Recognition of an aromatic surface on HmuY by a helical minibinder

The site considered here, on the HmuY protein from Flavobacteriales, mixes tyrosines with threonines, serines and glutamines across strands and loops. It poses a double problem, because a partner must cover aromatic rings with nonpolar surface while satisfying the hydroxyls and amides around them. All structures and binding effects described here are computed, and none is an experimental finding.

Target sequence: MKTIKYLSLLALFIGFTSCSTDDENSEPELLDTETATVSNLAAVQTADYTTTPATITGDYTRFSFESGSIVTDDSWDLAFRGTTIIVNGGTAVSDDEPERTGTAGAYIATGTLDGITEVDTSLFVSDSETDGLAITTGSGNGWYSYDYSTHIISPIVGKIIVVRTSSNTYAKVEILSYYLDSDTSSDSQYYTFNYVYQPNEGETTF

Starting binder, 76 residues: QDFDLDDEDLEEVFELMAQYVDPEQMLKALSHLLKQYKDDPEYRAKMREFYQMAKQGATRRQLQEFIQELIREFMQ

Computed backbone of the complex, before any changes:
């Protein structure tokens, strides 16, 4: 009786994986973090500063960490135009920005990409008409500095963009270059960056 | 008399202004104005005015509007 039931249960057991899987102790494994480089993300803009306010043209290039690619729908986490990086959370700051449909946020950490091993969830902000963009604009304030003698825009060494997505997942981003093929003598408005993406909802470590 | 900025002071004010300027084309316009008008008394007066506004706690929007107007006035 015991032997026959065990053999039958083993056969069904293989088919269902049931006895060892049925409890609160059978949690799914976490997905691995994703490390990637995005090269030459086009973020072209044109500005006419003779108007009040200045007239800015060009579409924001939208990026999703979940897809690891440029997207054209509302699944974006970050969007890029010129030196400006926006998040899909909060409210548009300027009339020419896409409507925010998500709850993404960001902050700037000081360190190296590898050295930022955990997010600080208390630091995230979203874009706000009253408080400005989460990734602060202006030379020295966010990710870049401007050299007025050479007209070169450079990433600030040691500034890492930490992102919360609308799906409550996290990424860290190191901008490497603002120039096509990372050549400061070439066209500006082409982003190259490294990132690490934590795809597991609520996981704050990298 | 004593309110003139020297060249190092002008560079310091420029770097402060650059914190309030985006996009890239406006940064370039600002740097060209500095190079062209650094000895112009009216330009230097505007630079002093910006510095005082920032020190007195003008809002980011006020400082940005001042810079846009500065560019328009001198890029004529």
């Amino acid at each position: 009786m015991k032997t026959i039931k065990y053999l039958s249960l083993l056969a069904l057991f293989i088919g269902f994986t049931s006895c060892s899987t049925d409890d609160e102790n059978s949690e799914p494994e976490l997905l691995d973090t994703e490390t990637a480089t995005v090269s030459n993300l086009a973020a072209v803009q044109t500005a006419d500063y003779t108007t009040t306010p200045a007239t800015i043209t060009g579409d924001y290039t939208r990026f999703s960490f979940e897809s690891g690619s440029i997207v054209t729908d509302d699944s974006w986490d970050l969007a890029f135009r010129g030196t400006t990086i926006i998040v899909n959370g909060g409210t548009a700051v300027s009339d020419d920005e896409p409507e925010r449909t998500g709850t993404a946020g960001a902050y700037i950490a000081t360190g190296t990409l590898d050295g930022i091993t955990e997010v600080d969830t208390s630091l995230f902000v979203s874009d706000s008409e009253t408080d400005g963009l989460a990734i602060t604009t202006g030379s020295g304030n966010g990710w870049y500095s401007y050299d007025y003698s050479t007209h070169i825009i450079s990433p600030i060494v040691g500034k890492i963009i930490v992102v919360r997505t609308s799906s409550n997942t996290y990424a860290k981003v190191e901008i490497l270059s603002y120039y096509l093929d990372s050549d400061t003598s070439s066209d500006s408005q082409y982003y190259t960056f490294n990132y690490v993406y934590q795809p597991n909802e609520g996981e704050t470590t990298f | 008399q004593d309110f003139d900025l020297d060249d190092e002071d002008l560079e310091e004010v420029f770097e402060l202004m650059a914190q309030y300027v985006d996009p890239e084309q406006m940064l370039k316009a600002l740097s060209h104005l500095l190079k062209q008008y650094k000895d112009d008394p009216e330009y230097r007066a505007k630079m002093r005015e910006f510095y005082q506004m920032a020190k007195q706690g003008a809002t980011r929007r006020q400082l940005q509007e001042f810079i846009q107007e500065l560019i328009r006035e001198f890029m004529q």

The binder meets the target mainly through helices 1 and 2 and the loop between them, with further contacts from helix 4. Every substitution is in the binder, and each candidate is built on and compared with the current lead, initially the starting design.

1. If we introduce Glu15Asp and Lys28Glu, the model predicts much looser binding. In the lead, Glu15 of helix 1 grazes target Tyr148, and Lys28 of helix 2 lies against target His151. The candidate has no reliable pose. Shortening one side chain and reversing the charge of the other may disturb these contacts, and the pair is dropped.

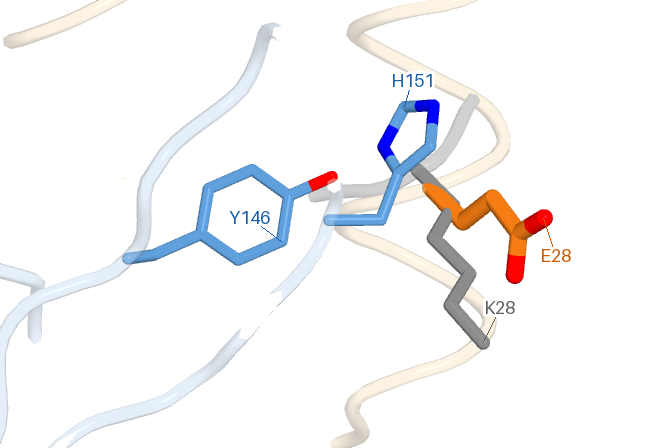
Lys28Glu beside target Tyr146 and His151, with the old side chain gray, the new one orange and target residues blue. Each close-up shows one of several predicted models, with close polar atoms joined by dashes; the discussion ignores those that don't recur across predictions.

2. For the Lys28Tyr and Arg60Phe variant, predicted affinity declines sharply, and no dependable pose emerges. Lys28 originally rests on target His151, while Arg60 of helix 4 hydrogen-bonds to the backbone of target Thr137. A phenyl ring cannot donate that bond, which may be part of the reason. The lead is unchanged.

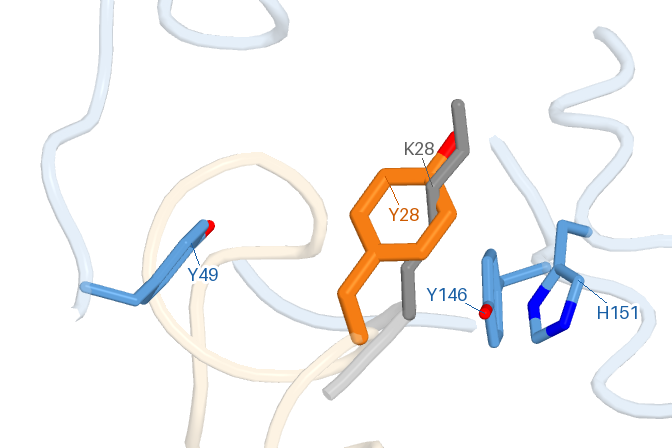
Lys28Tyr with target Tyr49, Tyr146 and His151.

3. The predicted outcome of Phe14Tyr and Asp22Ser is a large loss of binding. Phe14 of helix 1 contacts target Tyr146 and Tyr148, and Asp22 in the loop hydrogen-bonds to target Thr83, Thr84 and Tyr144. The candidate cannot be placed with confidence and is rejected. A short, neutral serine is plausibly a poor replacement for a carboxylate among hydroxyls, though the new tyrosine may also interfere.

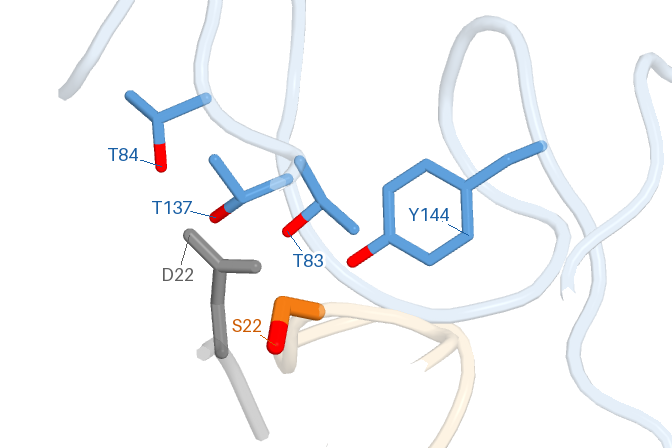
Asp22Ser, overlaid on the earlier pose, with target Thr83, Thr84, Thr137 and Tyr144.

4. Here Lys35Arg and Ile71Ala keep predicted binding steady. Lys35 of helix 2 only brushes target Tyr148, Ser149 and His151, and Ile71 of helix 4 brushes target Tyr49. Neither replacement makes a lasting contact, so these marginal interactions appear dispensable. The lead stays.

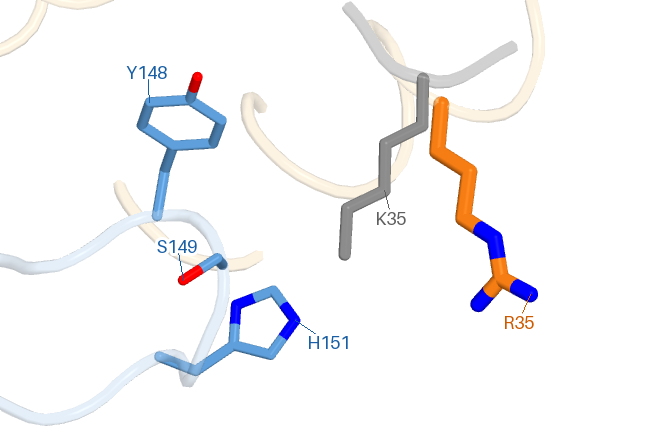
Lys35Arg near target Tyr148, Ser149 and His151.

5. With Leu27Val and Gln68Tyr, we expect far looser binding. Leu27 of helix 2 sits against target Tyr146, whereas Gln68 of helix 4 scarcely reaches target Ala54. No convincing pose remains, and the pair is discarded. Valine is shorter and less suited to a helix than leucine, so it may cover the ring poorly, but the added bulk at 68 could equally be responsible.

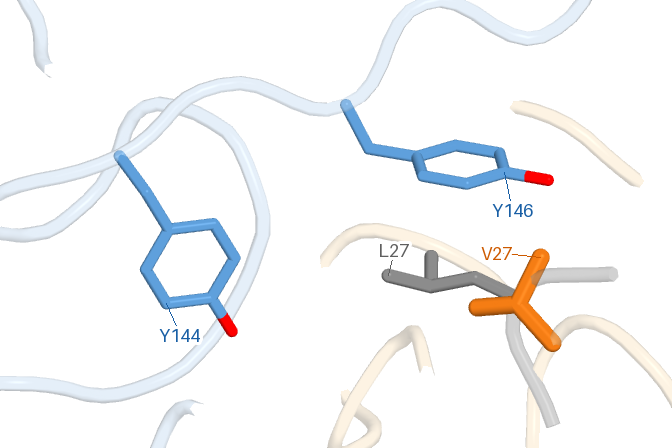
Leu27Val with target Tyr144 and Tyr146.

6. For the Ala18Phe and Arg72Gln variant, modelled affinity improves. Phe18 of helix 1 keeps the main-chain hydrogen bond that alanine makes with target Ser139 and adds packing against target Tyr146 and Tyr148. In helix 4, Arg72 rests on target Thr52, whereas Gln72 only skims Thr52 and Pro53. Elsewhere, binder Gln25 and Leu27 gain packing on target Gln45 and Tyr144, respectively, while binder Glu11 and Lys28 lose theirs on target Tyr148 and His151. The new aromatic contact is an attractive explanation, although it is not tested alone. This candidate becomes the current lead.

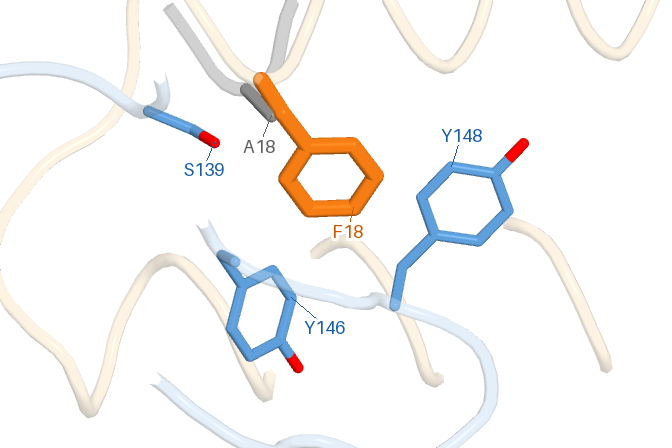
Ala18Phe with target Ser139, Tyr146 and Tyr148.

7. The outcome of Phe18Val and Gln19Tyr is a severe loss of predicted binding. The binder shifts, and neither helix 1 position keeps a steady contact. Gone are the interactions of Phe18 with target Ser139, Tyr146 and Tyr148, and the backbone hydrogen bond from Gln19 to target Asn141. Binder Asp22 also loses target Tyr144, and binder Glu24 loses its packing on target Tyr178 and its bond to Gln189. The end of this helix may help set the whole pose, and the lead is retained.

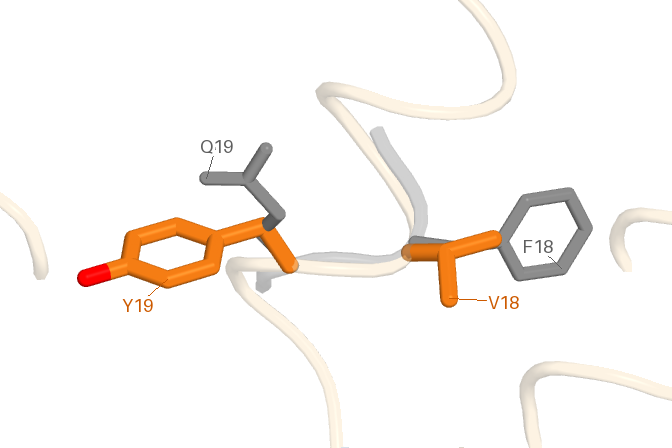
Phe18Val and Gln19Tyr, with the earlier binder overlaid on the new pose and no target residue close enough to draw.

8. Here Glu24Leu and Gln76Asn greatly lower computed binding, leaving no credible pose. Glu24, at the start of helix 2, hydrogen-bonds to target Tyr178, Ser188 and Gln189 and lies against Ile153 and Tyr178. The terminal Gln76 merely grazes target Thr52. Leucine offers no side-chain hydrogen bonds, making position 24 the likelier cause. Neither change is kept.

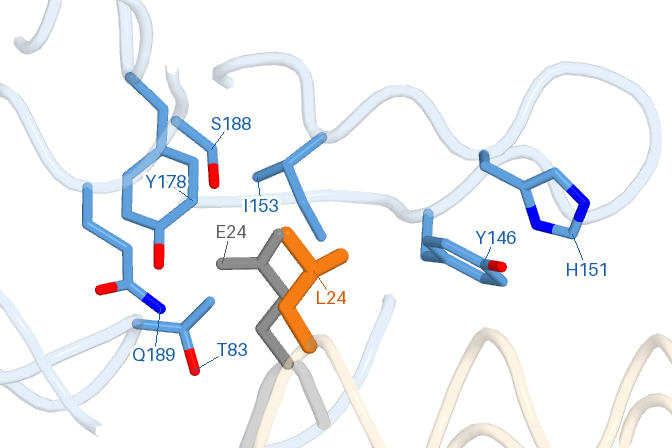
Glu24Leu amid target Thr83, Ile153, Tyr178, Ser188 and Gln189.

9. If we introduce Gln25Ser and Gln72Arg, much looser binding is predicted, with no trustworthy pose. Gln25 of helix 2 hydrogen-bonds to the backbone of target Gln45 and stretches across Gln45, Ala47 and Tyr49, while Gln72 is peripheral. Because the starting design accommodates Arg72, suspicion falls on serine, which is probably too short to span this patch. The lead stands.

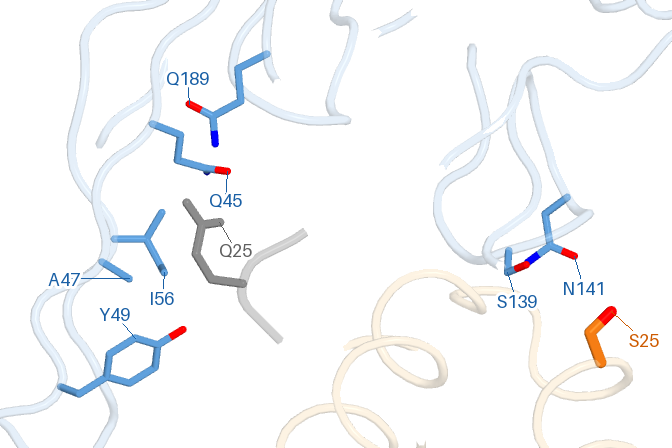
Gln25Ser, overlaid on the earlier pose, with target Gln45, Ala47 and Tyr49.

10. For the Ser31Ala and Met47Leu variant, predicted affinity holds steady. Ser31 of helix 2 hydrogen-bonds to target Tyr146 and His151, whereas Ala31 simply packs against Tyr146 and Tyr148. Binder position 47, in helix 3, has no persistent target contact in either form. The serine hydroxyl thus seems optional, perhaps because packing compensates. The candidate is not adopted.

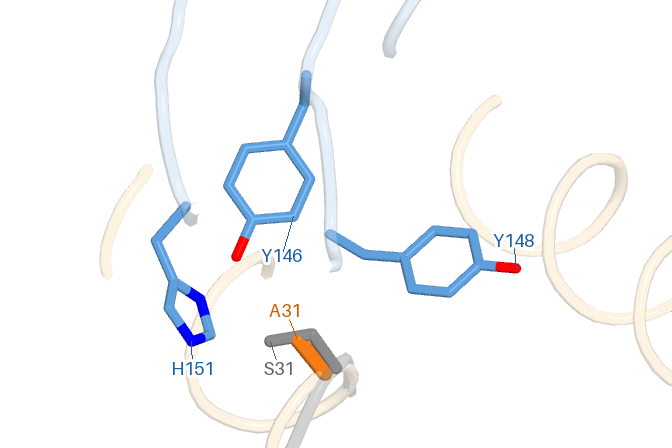
Ser31Ala with target Tyr146, Tyr148 and His151.

11. The computed outcome of Phe18Arg, Gln19Asn, Gln25Arg and Arg60Leu is a large loss of binding. In the lead, these positions engage target Tyr146 and Tyr148, Asn141, the Gln45 patch and Thr137, respectively. With an aromatic ring and a hydrogen-bond donor removed and arginines introduced elsewhere, the model finds no secure pose. No single change can be blamed, and all are dropped.

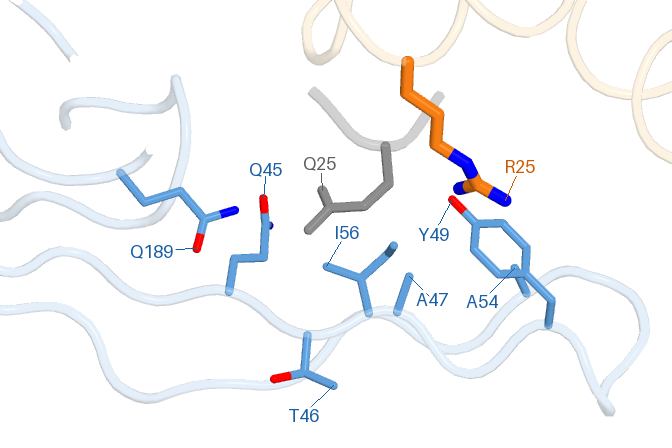
Gln25Arg, overlaid on the earlier pose, near target Gln45, Ala47 and Tyr49.

12. Here Phe14Ala and Glu24Asn lower predicted binding steeply, and the pose becomes uncertain. Phe14 now only brushes target Tyr148, while Glu24 bonds to target Tyr178, Ser188 and Gln189. Asparagine is polar but uncharged, so it may accept these bonds less well than a carboxylate. Truncating residue 14 could also affect the binder's own packing. The lead is unchanged.

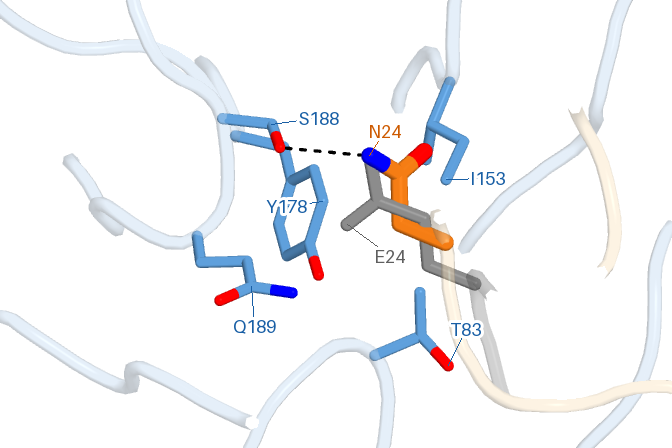
Glu24Asn with target Ile153, Tyr178, Ser188 and Gln189.

13. Introducing Glu11Asp, Phe14Arg, Glu15Phe and Glu24Tyr gives far looser binding in the model, with no reliable pose. In the lead, Glu11 of helix 1 hydrogen-bonds to target Tyr148, which Phe14 and Glu15 touch lightly. Tyrosine at 24 again removes the carboxylate facing target Tyr178 and Gln189, a plausible cause, although the altered helix 1 may contribute. The set is rejected.

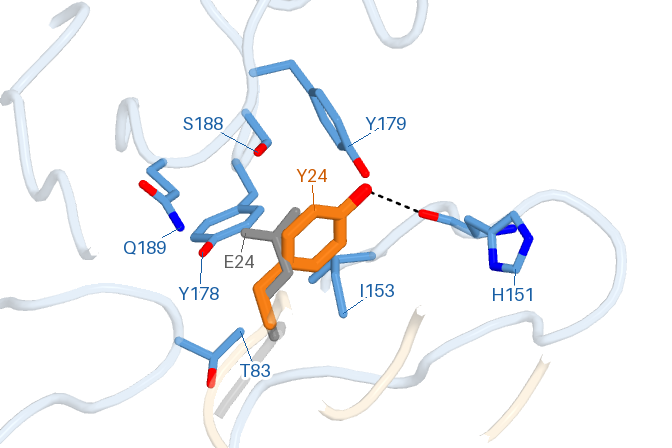
Glu24Tyr with target His151, Ile153, Tyr178, Ser188 and Gln189.

14. For the Pro23Val, Met26Glu, Ala29Leu and Lys38Arg variant, predicted affinity improves greatly. In the loop, Pro23 contacts target Gln45, whereas Val23 settles against target Ile56. In helix 2, Glu26 preserves methionine's packing on target Tyr49 and adds a hydrogen bond, and Leu29 reaches the same tyrosine, which alanine does not. Residue 38 remains without steady contact. Binder Asp22 trades its earlier bonds to target Thr83, Thr84 and Tyr144 for a bond to Thr137 and a backbone bond to Thr83, and the backbone of binder Leu27 bonds to target Tyr146. Fuller engagement of Tyr49 may underlie the gain, but the credit cannot be divided. All four substitutions enter the current lead.

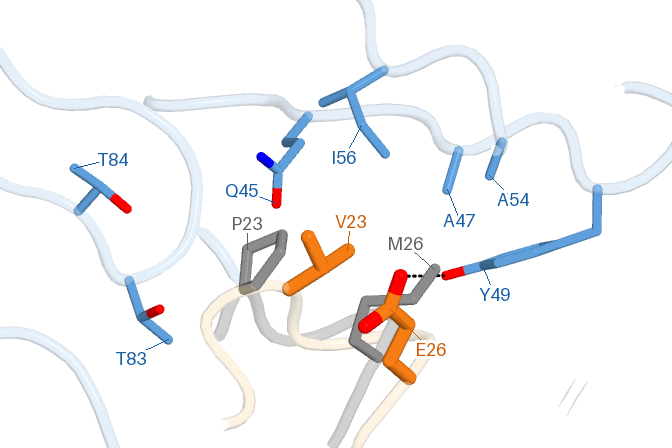
Pro23Val and Met26Glu with target Gln45, Ala47, Tyr49 and Ile56.

15. The outcome of Glu11Ile and Glu24Asp is no real change in predicted binding. Ile11 replaces a hydrogen bond to target Tyr148 with packing. Asp24 gives up target Ile153 and Ser188 but still bonds to Tyr178 and Gln189, suggesting that the carboxylate matters more than its reach. Binder Gln25 gains a bond to the backbone of target Ala47, and binder Asp22 stops packing on target Thr137. The lead stays.

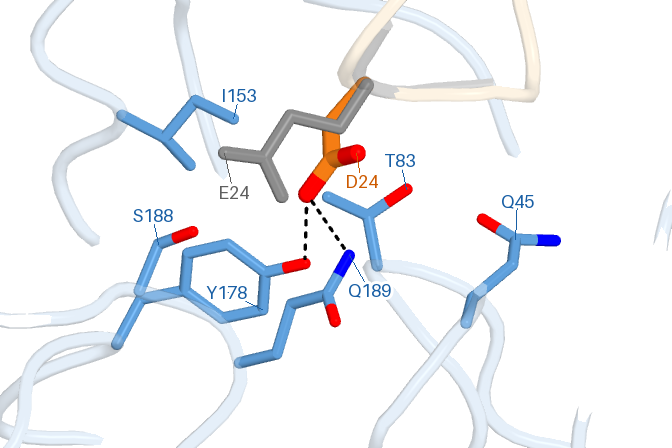
Glu24Asp with target Ile153, Tyr178, Ser188 and Gln189.

16. Here Phe14Leu and Glu24Asp raise modelled binding. Asp24 again loses target Ile153 and Ser188, but both bonds to and packs against Tyr178 and Gln189. Binder Leu27 picks up target Ile153, and the backbone of binder Lys28 bonds to target Tyr146, while binder Asp22 loses its backbone bond to target Thr83 and its packing on Thr137. The previous candidate hints at a role for Leu14, yet neither residue at 14 holds a target contact here, so the contacts do not explain any such role. The pair is carried forward.

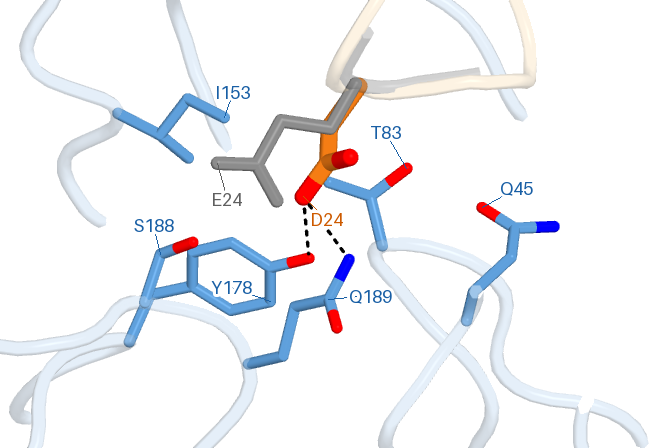
Glu24Asp with target Thr83, Ile153, Tyr178, Ser188 and Gln189.

17. If we introduce Glu11Lys and Glu26Asn, we see steady binding in the prediction. Lys11 keeps glutamate's packing on target Tyr148 without the hydrogen bond, and binder Glu15 loses its packing on that ring. Asn26, like Glu26, both bonds to and lies against target Tyr49, so a negative charge seems unnecessary there. The lead is retained.

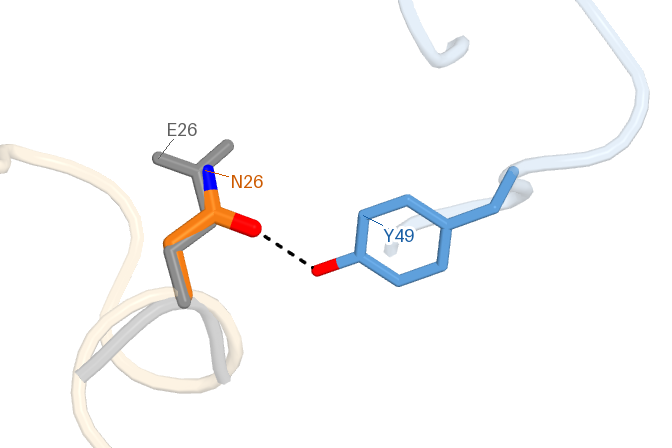
Glu26Asn beside target Tyr49.

The best design is candidate 16, which is predicted to bind far better than the start and has a confidently modelled interface. It carries Phe14Leu, Ala18Phe, Pro23Val, Glu24Asp, Met26Glu, Ala29Leu, Lys38Arg and Arg72Gln.

Final sequence: QDFDLDDEDLEEVLELMFQYVDVDQELKLLSHLLKQYRDDPEYRAKMREFYQMAKQGATRRQLQEFIQELIQEFMQ

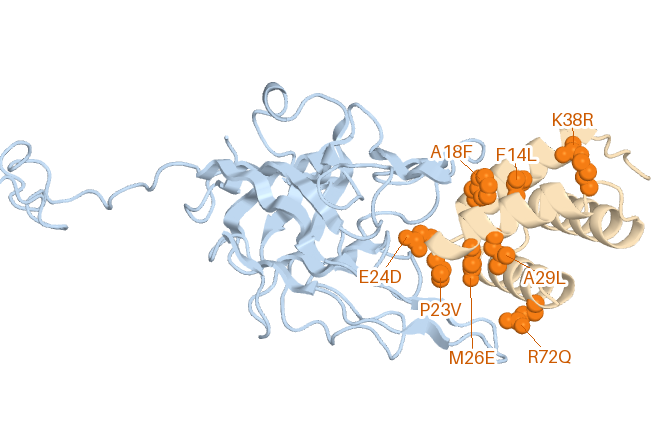
The final complex, with the target pale blue, the binder pale orange and side chains that differ from the start as orange spheres.

The predictions favor a binder that covers this target's tyrosines and supplies polar partners beside them, though each preference is inferred from combined substitutions. On the nonpolar side, they favor an aromatic ring at binder position 18 against target Tyr146 and Tyr148, leucine at 27 against target Tyr146 and Ile153, and valine at 23 against target Ile56. On the polar side, they favor a carboxylate at 24 for target Tyr178 and Gln189, an acid or amide at 26 for target Tyr49, glutamine at 25 for the target backbone around Ala47, and Asp22 and Arg60 for target Thr137. Binder Gln19 and Lys28 are best preserved, whereas positions 11, 31 and 35 tolerate some change. Leu29 arrives with the largest predicted gain, but makes no steady contact in the final model.

The changes to avoid are those that accompany large predicted losses: removing the acid at 22 or 24, shortening 25 or 27, placing valine or arginine at 18, and replacing Lys28 or Arg60.